A lysine on a short helix of the target, a DUF2442 domain-containing protein from Bacteroidota, meets three side chains of our starting antibody: a glutamate pairs with its charge while a tyrosine and a phenylalanine lie against it. Nearby are a second lysine and a strand that runs alongside the antibody's CDR-H2 loop.

The target sequence: MNKITKISISEPYKLLCFFNNGEQRILDLEKILDPEKKFVSKVLTVNTFKKVRIDSFGGVSWEGVAEMKDLDGRIIPCDYDICPDFAYLNSTPI

The starting antibody Fv: VH: QVQLQESGPGLVEPSGTLSLTCAVSGGSVSSDYYWTWVRQTPGTGLEWIGEIYYTGVTNYNPSLKSRVTISVDKSKNQFSLKLSSVIAADTAAYYCARLSDYSLYFDYWGQGTLVTVSS VL: DIQMTQSPSSLSASVGDRVSITCRASQNIENYLNWYQQKPGKAPKLLINAANKLQSGVPSRVSGSGSGTDFTLTISSLQSEDFATYYCQQGYDFSLTFGQGTKVEIK

Computed backbone of the complex, before any changes:
């Protein structure tokens, strides 16, 4: 199972991802995220992008950037996530 | 009232590694701020080196990124700079600073430490 | 990188003078422009963030203006404690950059 153990911002909107299998790969968020999708335009701002973190599943996340409906239908904030397998498959080796 | 203090050797041999630590007091490195290194020379002025977010995510100046490592030690409430393969042009005053995430300004600075690269 | 160009590089002035320092960005940075004061042997001190937001404890004779690419720091009546070097800095980009500095000296 792929897990990211360390990340560095290598260039604007690009992440150098260190995977648990020892690989280093570039994840280009401008290339893989559609700016017309909900919340992507927020992720692709300097201040928000720089707050990226590794979540408990070894994926990439931005806290509170997205929204979801609770059981009562109310809109509440949630994290914007990229799962570690998606990050692996959509990154390029260095 | 956050306070930052640089420490480390003031003299480094060419091709060696410059290594500095910034101690944070009156606040936590685990707060929602970016912990930053900036250097200054009379000839080049102020130059941002890079920063680390409390989760360990780093962002480096493109001109330096192949030689720079910034890390955080949460247990000691410190963050550090390593700059490898130093040359005479790396002689500078080195500051640690706190970068606000709101509009990306440096609100707290260490007093600075001079590092000289010479044989 | 966004280049920040300050002018003048230095100026000589007397107590009571009005001085202005300009900072030009190589591209639109909206209002993400900060100003710092630095005295010899000391770290820079933040004066203004977001082009015109005065920091607590900074005297009201200091002001900032501008947006986009052109910014100005103004000291309306120079005091003895204002002789220092001033730097602008953009907070817009992933790579943060400073102007080259403007030294304000006693005439």
């Amino acid at each position: 199972m792929n897990k990211i153990t360390k990340i560095s911002i290598s260039e604007p909107y690009k992440l150098l991802c260190f995977f648990n299998n020892g690989e280093q790969r570039i994840l280009d968020l401008e290339k893989i995220l559609d700016p017309e999708k909900k919340f992507v335009s927020k992720v692709l701002t300097v201040n928000t992008f720089k707050k990226v973190r590794i979540d408990s599943f070894g994926g990439v996340s931005w806290e509170g950037v997205a929204e979801m409906k609770d059981l009562d239908g109310r809109i509440i904030p949630c994290d914007y996530d990229i799962c570690p397998d998606f990050a692996y498959l959509n990154s390029t080796p260095i | 009232q956050v306070q930052l203090q640089e420490s480390g050797p003031g003299l480094v041999e060419p091709s060696g590694t410059l290594s500095l630590t910034c101690a944070v007091s009156g606040g936590s490195v685990s707060s929602d701020y970016y912990w930053t290194w900036v250097r200054q020379t009379p000839g080049t002025g102020l130059e941002w080196i890079g920063e680390i977010y409390y989760t360990g995510v780093t962002n480096y100046n493109p001109s330096l990124k192949s030689r720079v490592t910034i890390s955080v030690d949460k247990s000691k409430n410190q963050f550090s700079l390593k700059l490898s393969s130093v040359i005479a042009a790396d002689t500078a005053a080195y500051y640690c600073a706190r970068l606000s995430d709101y509009s990306l300004y440096f609100d707290y600075w260490g007093q600075g430490t001079l590092v000289t690269v010479s044989s | 990188d966004i280049q920040m160009t300050q002018s003048p590089s230095s100026l000589s002035a007397s107590v009571g003078d009005r001085v202005s320092i300009t900072c030009r960005a190589s591209q639109n940075i909206e209002n993400y422009l900060n100003w710092y004061q630095q005295k010899p042997g000391k770290a820079p001190k933040l004066l203004i963030n977001a082009a015109n937001k005065l920091q607590s404890g900074v005297p009201s004779r200091v002001s900032g203006s501008g947006s986009g690419t052109d910014f100005t720091l103004t000291i309306s009546s120079l005091q003895s404690e204002d002789f220092a070097t001033y730097y602008c800095q953009q907070g817009y980009d992933f790579s943060l950059t400073f102007g080259q500095g403007t030294k304000v000296e006693i005439k």

The first lysine is Lys50, its neighbour is Lys51, and the strand spans Ile7 to Ser10. Antibody residues carry the label HC or LC, for heavy or light chain, and unlabelled residues belong to the target. Numbering is sequential along each chain.

All structures and binding effects here come from a structure prediction model, and none from an experiment. Each mutant is built on the best design so far, the incumbent, and its mutations are kept only if it takes over that role.

Problem: HC Tyr60 in CDR-H2 only grazes Ser8, and LC Asp93 in CDR-L3 only grazes Val46. What does HC Y60H + LC D93L do?

Solution: The pair is predicted to be severely damaging, and the antibody can no longer be placed reliably on the target. Such faint original contacts don't explain this, and neither mutation can be singled out.

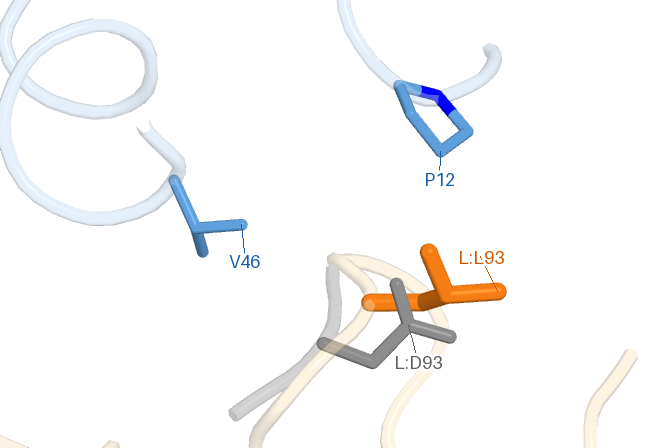
LC D93L near Pro12 and Val46, with the old side chain in gray, the new one in orange and target residues in blue. These views use one predicted model apiece and draw its polar contacts as dashes; only those that persist from model to model count as bonds in the text.

Problem: HC Tyr34 in CDR-H1 rests on Lys50 and hydrogen-bonds to the Asn47 backbone. HC Asp101 in CDR-H3 forms a salt bridge with Lys51 and bonds to Asn47 through its own backbone. How does HC Y34Q + HC D101E fare?

Solution: It is predicted to be very damaging. No trustworthy complex emerges, perhaps because removing a ring and lengthening an acid disturbs the fit around both lysines at once.

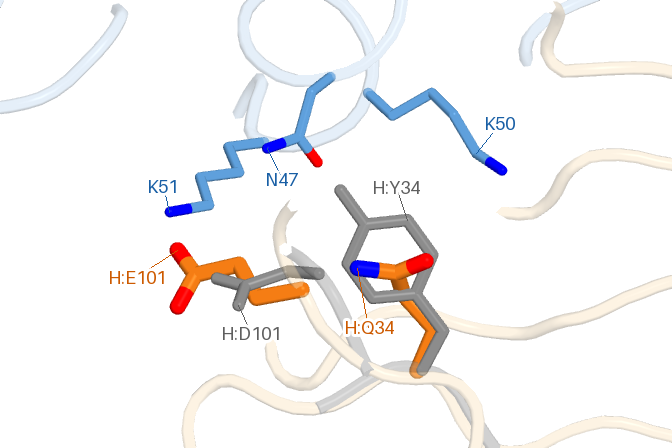
HC Y34Q + HC D101E laid onto the earlier design's pose, beside Asn47, Lys50 and Lys51.

Problem: HC Val57 in CDR-H2 nestles among the hydrophobic Ile7, Ile9 and Val52. What happens with HC V57S?

Solution: Serine is predicted to be tolerated, with no real change, so the incumbent stays. It still touches Ile7 and adds a hydrogen bond to the Val52 backbone, which may offset the lost packing.

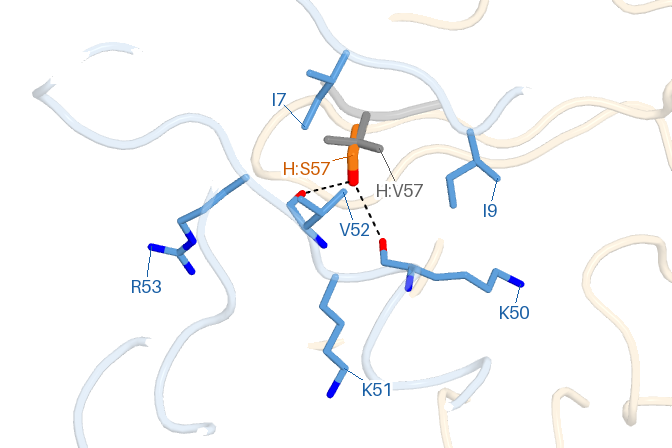
HC V57S among Ile7, Ile9 and Val52.

Problem: HC Y60I replaces the tyrosine that brushes Ser8, with no accompanying mutation. What is the effect?

Solution: The change is predicted to be damaging. Isoleucine makes only glancing contact with Ile9, so the contacts offer little explanation. The tyrosine might help support its own loop.

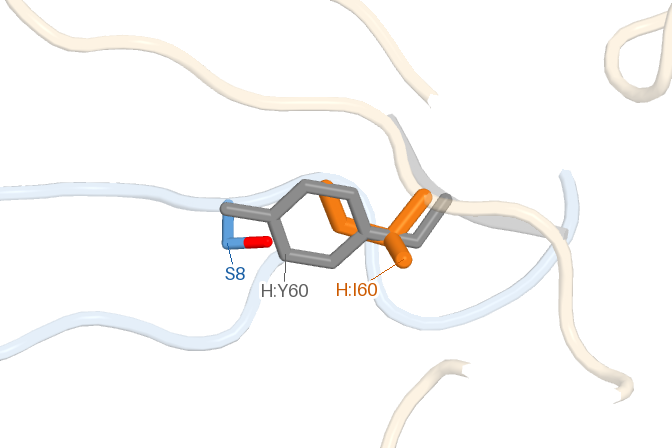
HC Y60I next to Ser8.

Problem: HC Asn59 in CDR-H2 lies against Ile9, while LC Tyr92 in CDR-L3 just reaches Val46. What comes of HC N59I + LC Y92L?

Solution: This mutant is predicted to be tolerated, about level with the incumbent, and is not kept. HC Ile59 touches Ile9 and Lys50, and LC Leu92 remains marginal. HC Asp101 stops packing against Lys51, so gains and losses may cancel.

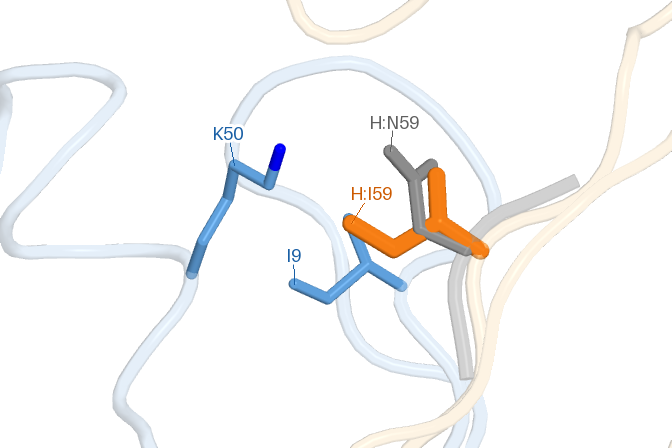
HC N59I with Ile9 and Lys50.

Problem: HC Tyr34 offers its ring to Lys50 and a hydrogen bond to the Asn47 backbone. What if HC Y34F removes only the hydroxyl?

Solution: The mutation is predicted to be advantageous, giving a new incumbent. Phenylalanine gives up the bond and lies against both Lys50 and Lys51. Lysine has a long hydrocarbon stem, and covering those stems with a ring may be worth more than the polar contact.

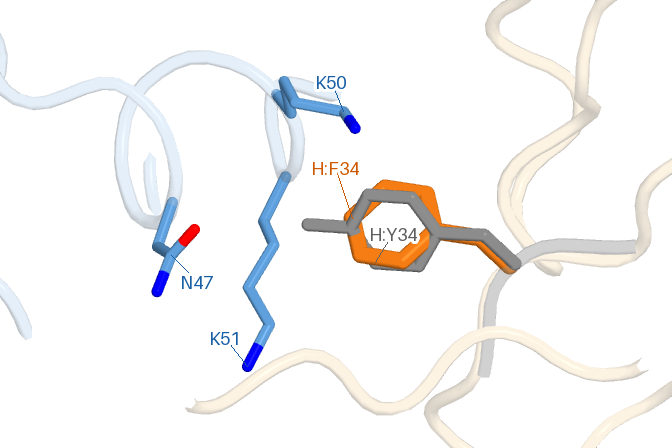
HC Y34F beside Asn47, Lys50 and Lys51.

Problem: In CDR-H3, HC Leu104 touches Asn47 and HC Tyr105 has no lasting contact with the target. Where does HC L104Y + HC Y105D lead?

Solution: Predicted to be advantageous, both mutations join the incumbent. HC Tyr104 presses against Asn47 and Lys50 and hydrogen-bonds to the Asn47 backbone, while HC Asp105 finds no steady partner. The new contacts apparently outweigh losing the salt bridge from HC Asp32 to Lys51 and the bond from HC Asp101 to Asn47, though this mutant cannot divide the credit.

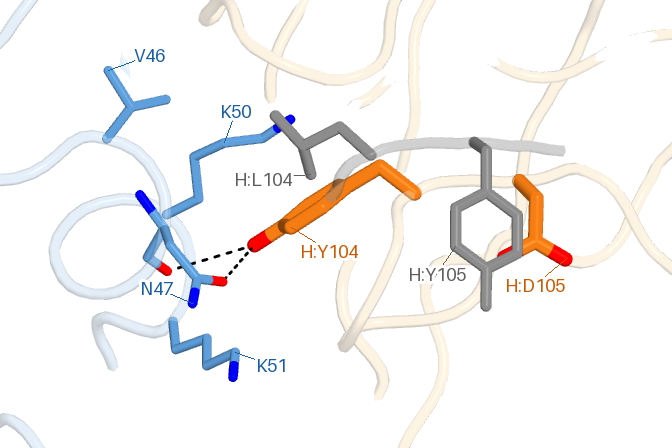
HC L104Y + HC Y105D with Val46, Asn47, Lys50 and Lys51.

Problem: HC Asn59 sits on Ile9, and LC Asp93 now skims Val46 and Lys50. How about HC N59F + LC D93P?

Solution: The combination is predicted to be damaging. HC Phe59 reaches Ile9 and Lys50, while the proline has no stable contact. Hydrogen bonds along the strand rearrange and HC Tyr104 loses its bond to Asn47, suggesting a less comfortable seating.

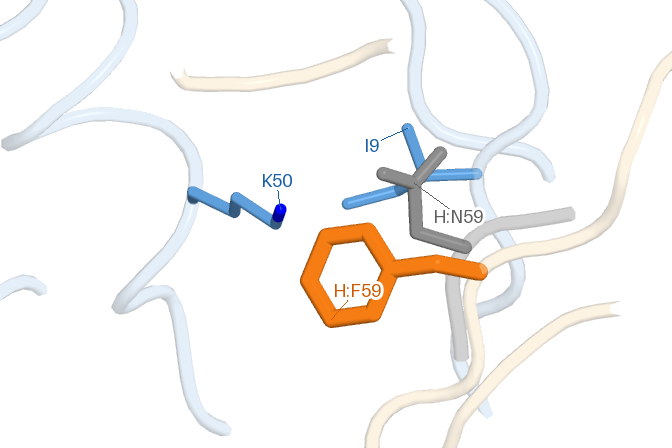
HC N59F with Ile9 and Lys50.

Problem: In CDR-H2, HC Tyr53 leans on Lys51 and HC Tyr60 hardly meets Ser8. What follows from HC Y53F + HC Y60G?

Solution: This is predicted to be highly damaging. Phenylalanine keeps the Lys51 contact and glycine has no steady partner, but HC Thr58 loses its hydrogen bonds to Ile7 and Ser8. A flexible glycine could loosen the loop, although the two mutations are not separated here.

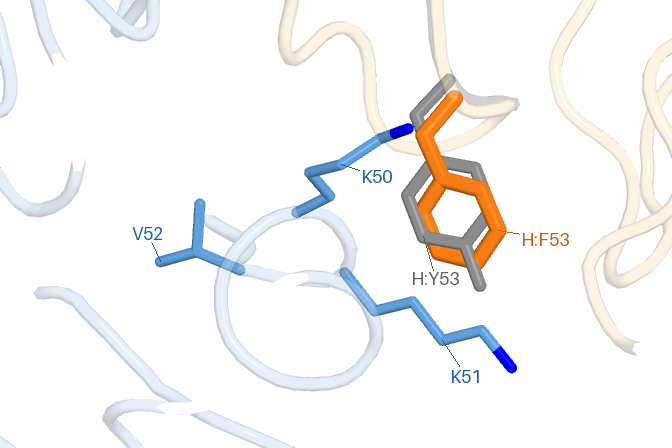
HC Y53F near Lys50, Lys51 and Val52.

Problem: HC Tyr104 contacts Lys50 and bonds to Asn47. What does the reversion HC Y104L do when HC Asp105 stays?

Solution: Going back is predicted to be severely damaging. Leucine touches only Val46, and the returning salt bridge from HC Asp32 to Lys51 does not compensate. The tyrosine itself matters in this background, probably through its reach across Asn47 and Lys50.

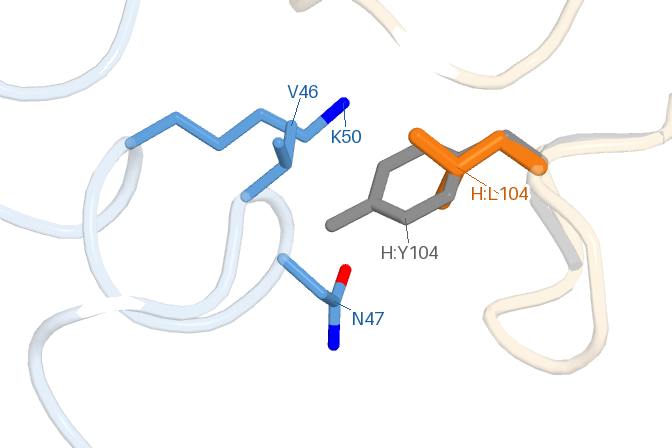
HC Y104L with Val46, Asn47 and Lys50, the old binder laid onto the new pose.

Problem: HC Phe34 and HC Tyr104 both touch Lys50, and the latter bonds to Asn47. What if HC F34Y + HC Y104F moves the hydroxyl from one ring to the other?

Solution: The swap is predicted to be tolerated but essentially neutral, leaving the incumbent in place. HC Phe104 covers both lysines, while HC Tyr34, HC Asp32 and HC Tyr53 engage the target's Arg53. The ring at HC position 104 may therefore matter more than its hydroxyl.

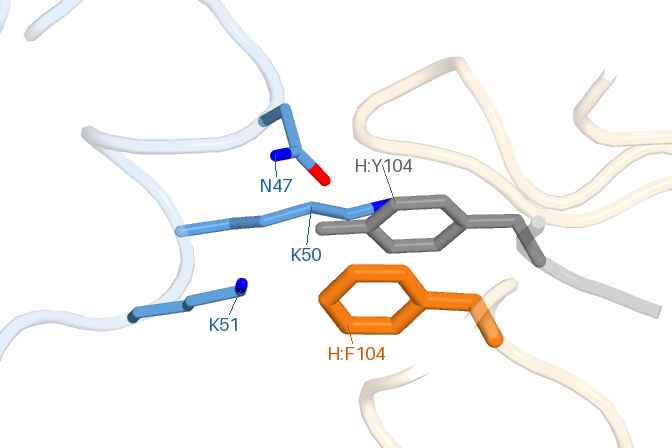
HC Y104F beside Asn47, Lys50 and Lys51.

Problem: HC Tyr53 rests against Lys51, and HC Gly56, also in CDR-H2, lightly touches Ile7. What is the verdict on HC Y53R + HC G56E?

Solution: The mutant is predicted to be advantageous and becomes the incumbent. HC Arg53 keeps the packing against Lys51 and adds a hydrogen bond to its backbone, which may explain how a positive residue can suit a spot beside a lysine. HC Glu56 remains peripheral, while HC Val57 gains contact with Ile9 and HC Pro62 with Glu11. Either mutation could contribute.

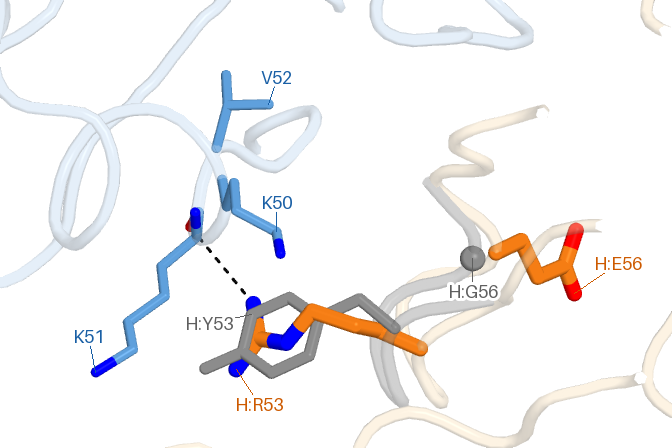
HC Y53R + HC G56E with Lys50, Lys51 and Val52.

Problem: In this incumbent, HC Val57 touches Ile7, Ile9 and Val52. How does HC V57S fare here?

Solution: This time it is predicted to be damaging. Serine makes the same contacts as before, with Ile7 and the Val52 backbone, so these don't explain the difference. A backbone hydrogen bond from HC Asp101 to Lys51 disappears, hinting that the cost depends on the surrounding interface.

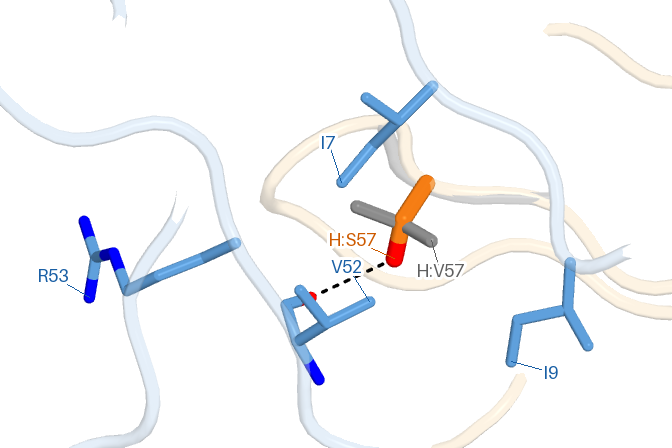
HC V57S with the target's Ile7, Ile9, Val52 and Arg53.

Problem: HC Asn59 is a compact, neutral neighbour of Ile9. What does HC N59K bring?

Solution: Lysine is predicted to be very damaging, leaving no dependable binding arrangement. A plausible cause is repulsion from Lys50, which other replacements at this position reach.

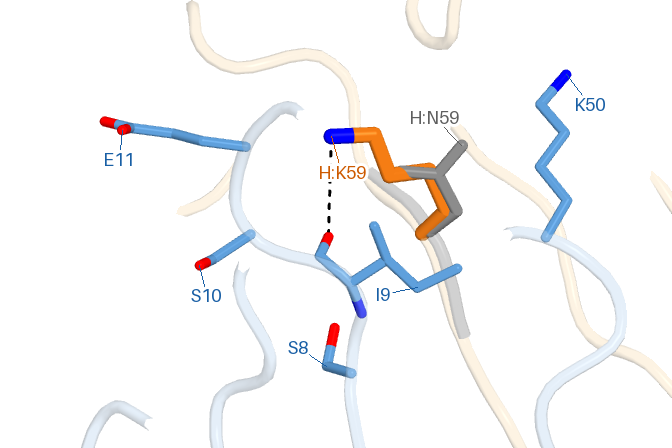
HC N59K near Ser8, Ile9, Glu11 and Lys50.

Problem: HC Thr58 in CDR-H2 pairs its backbone with Ile7 and Ile9 and hydrogen-bonds to Ser8. LC Leu96 in CDR-L3 scarcely reaches Lys50. What about HC T58F + LC L96Y?

Solution: Together they are predicted to be strongly damaging. HC Phe58 keeps the backbone pairing and spreads over Lys6, Ile7, Ser8 and Phe18, but the bonds to Ser8 vanish. Lys50 bonds to LC Tyr96 and the light chain backbone while losing its salt bridge with HC Glu51. The added contacts seem a poor exchange.

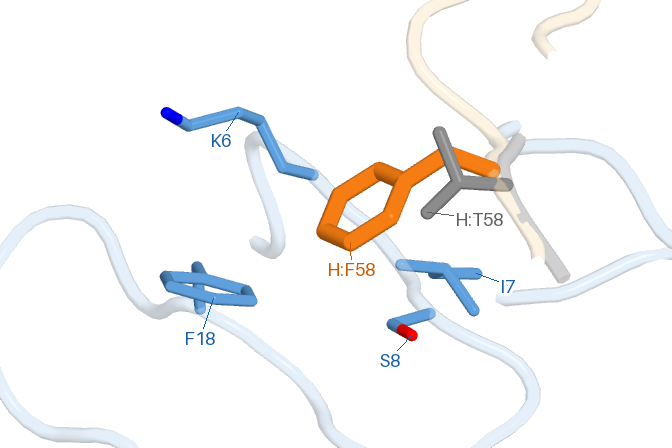
HC T58F with Lys6, Ile7, Ser8 and Phe18.

Problem: HC Thr58 bonds to the strand from Ile7 to Ile9, and HC Asn59 touches Ile9. How does the charged pair HC T58E + HC N59R do?

Solution: It is predicted to be severely damaging. HC Glu58 gains a salt bridge with Lys6 but drops the Ser8 bonds. HC Arg59 puts positive charge beside Lys50, which loses both HC Glu51 and HC Phe34 as partners. That fits the repulsion proposed for lysine, though both mutations may hurt.

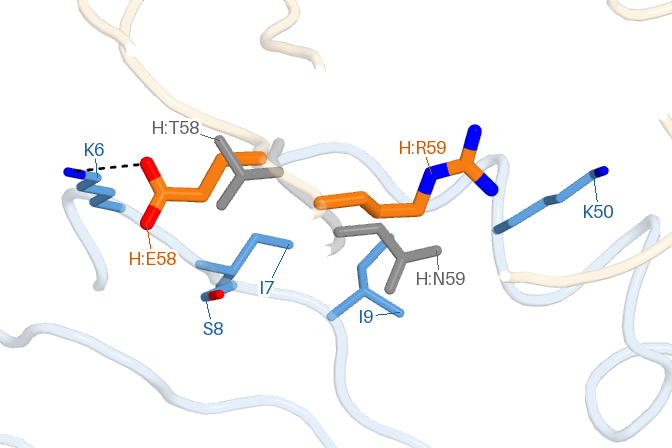
HC T58E + HC N59R near Lys6, Ser8, Ile9 and Lys50.

Problem: HC Asn59 meets Ile9, while HC Asp101 holds Lys51 through packing, a salt bridge and a backbone hydrogen bond. What results from HC N59Y + HC D101T?

Solution: The exchange is predicted to be damaging. HC Tyr59 touches Ile9 and Lys50, HC Thr101 retains only the backbone bond, and HC Thr58 loses its pairing with Ile7. Lost charge pairing, crowding by the strand, or both could be responsible.

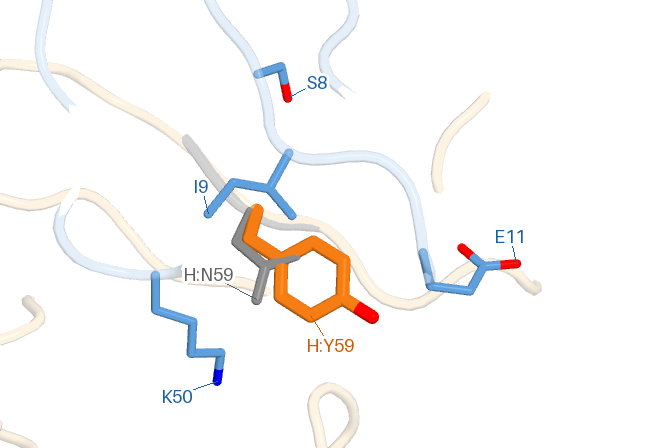
HC N59Y with Ser8, Ile9, Glu11 and Lys50.

The best design overall carries HC Y34F + HC Y53R + HC G56E + HC L104Y + HC Y105D. It is predicted to be far better than the start, and its interface is modelled with confidence.

Its sequence: VH: QVQLQESGPGLVEPSGTLSLTCAVSGGSVSSDYFWTWVRQTPGTGLEWIGEIRYTEVTNYNPSLKSRVTISVDKSKNQFSLKLSSVIAADTAAYYCARLSDYSYDFDYWGQGTLVTVSS VL: DIQMTQSPSSLSASVGDRVSITCRASQNIENYLNWYQQKPGKAPKLLINAANKLQSGVPSRVSGSGSGTDFTLTISSLQSEDFATYYCQQGYDFSLTFGQGTKVEIK

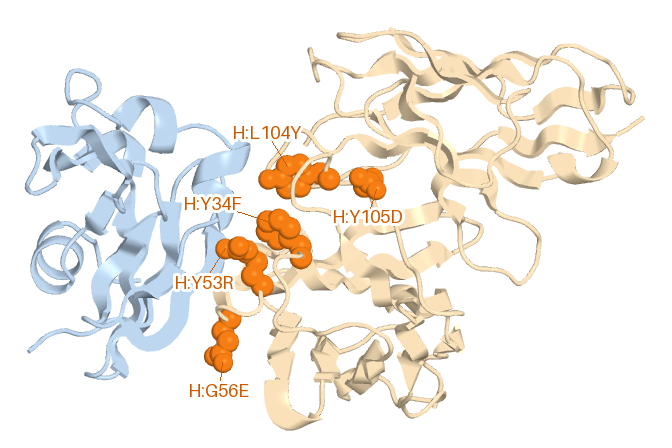
The whole final complex, with the target in pale blue, the antibody in pale orange and side chains that differ from the start as orange spheres.

So what does this target want? The predictions favor surrounding Lys50 with an acid at HC position 51 and aromatic rings at HC positions 34 and 104. LC Phe94, never mutated, adds another ring that also spans Ile9, Pro12, Tyr13, Val46 and Phe49. For Lys51, they favor HC Asp101 and HC Arg53, the latter tested only alongside HC Glu56.

Along the strand, the favored residues are a small hydrophobic valine at HC position 57, a threonine at 58 that can bond to Ser8, and a modest, uncharged side chain at 59. The predictions argue against positive charge at HC position 59, against leucine at HC position 104 and, less directly, against bulky replacements at HC positions 58 and 59. They also favor leaving HC Tyr60 alone: it hardly meets the target, yet every mutant that replaces it is predicted to be worse.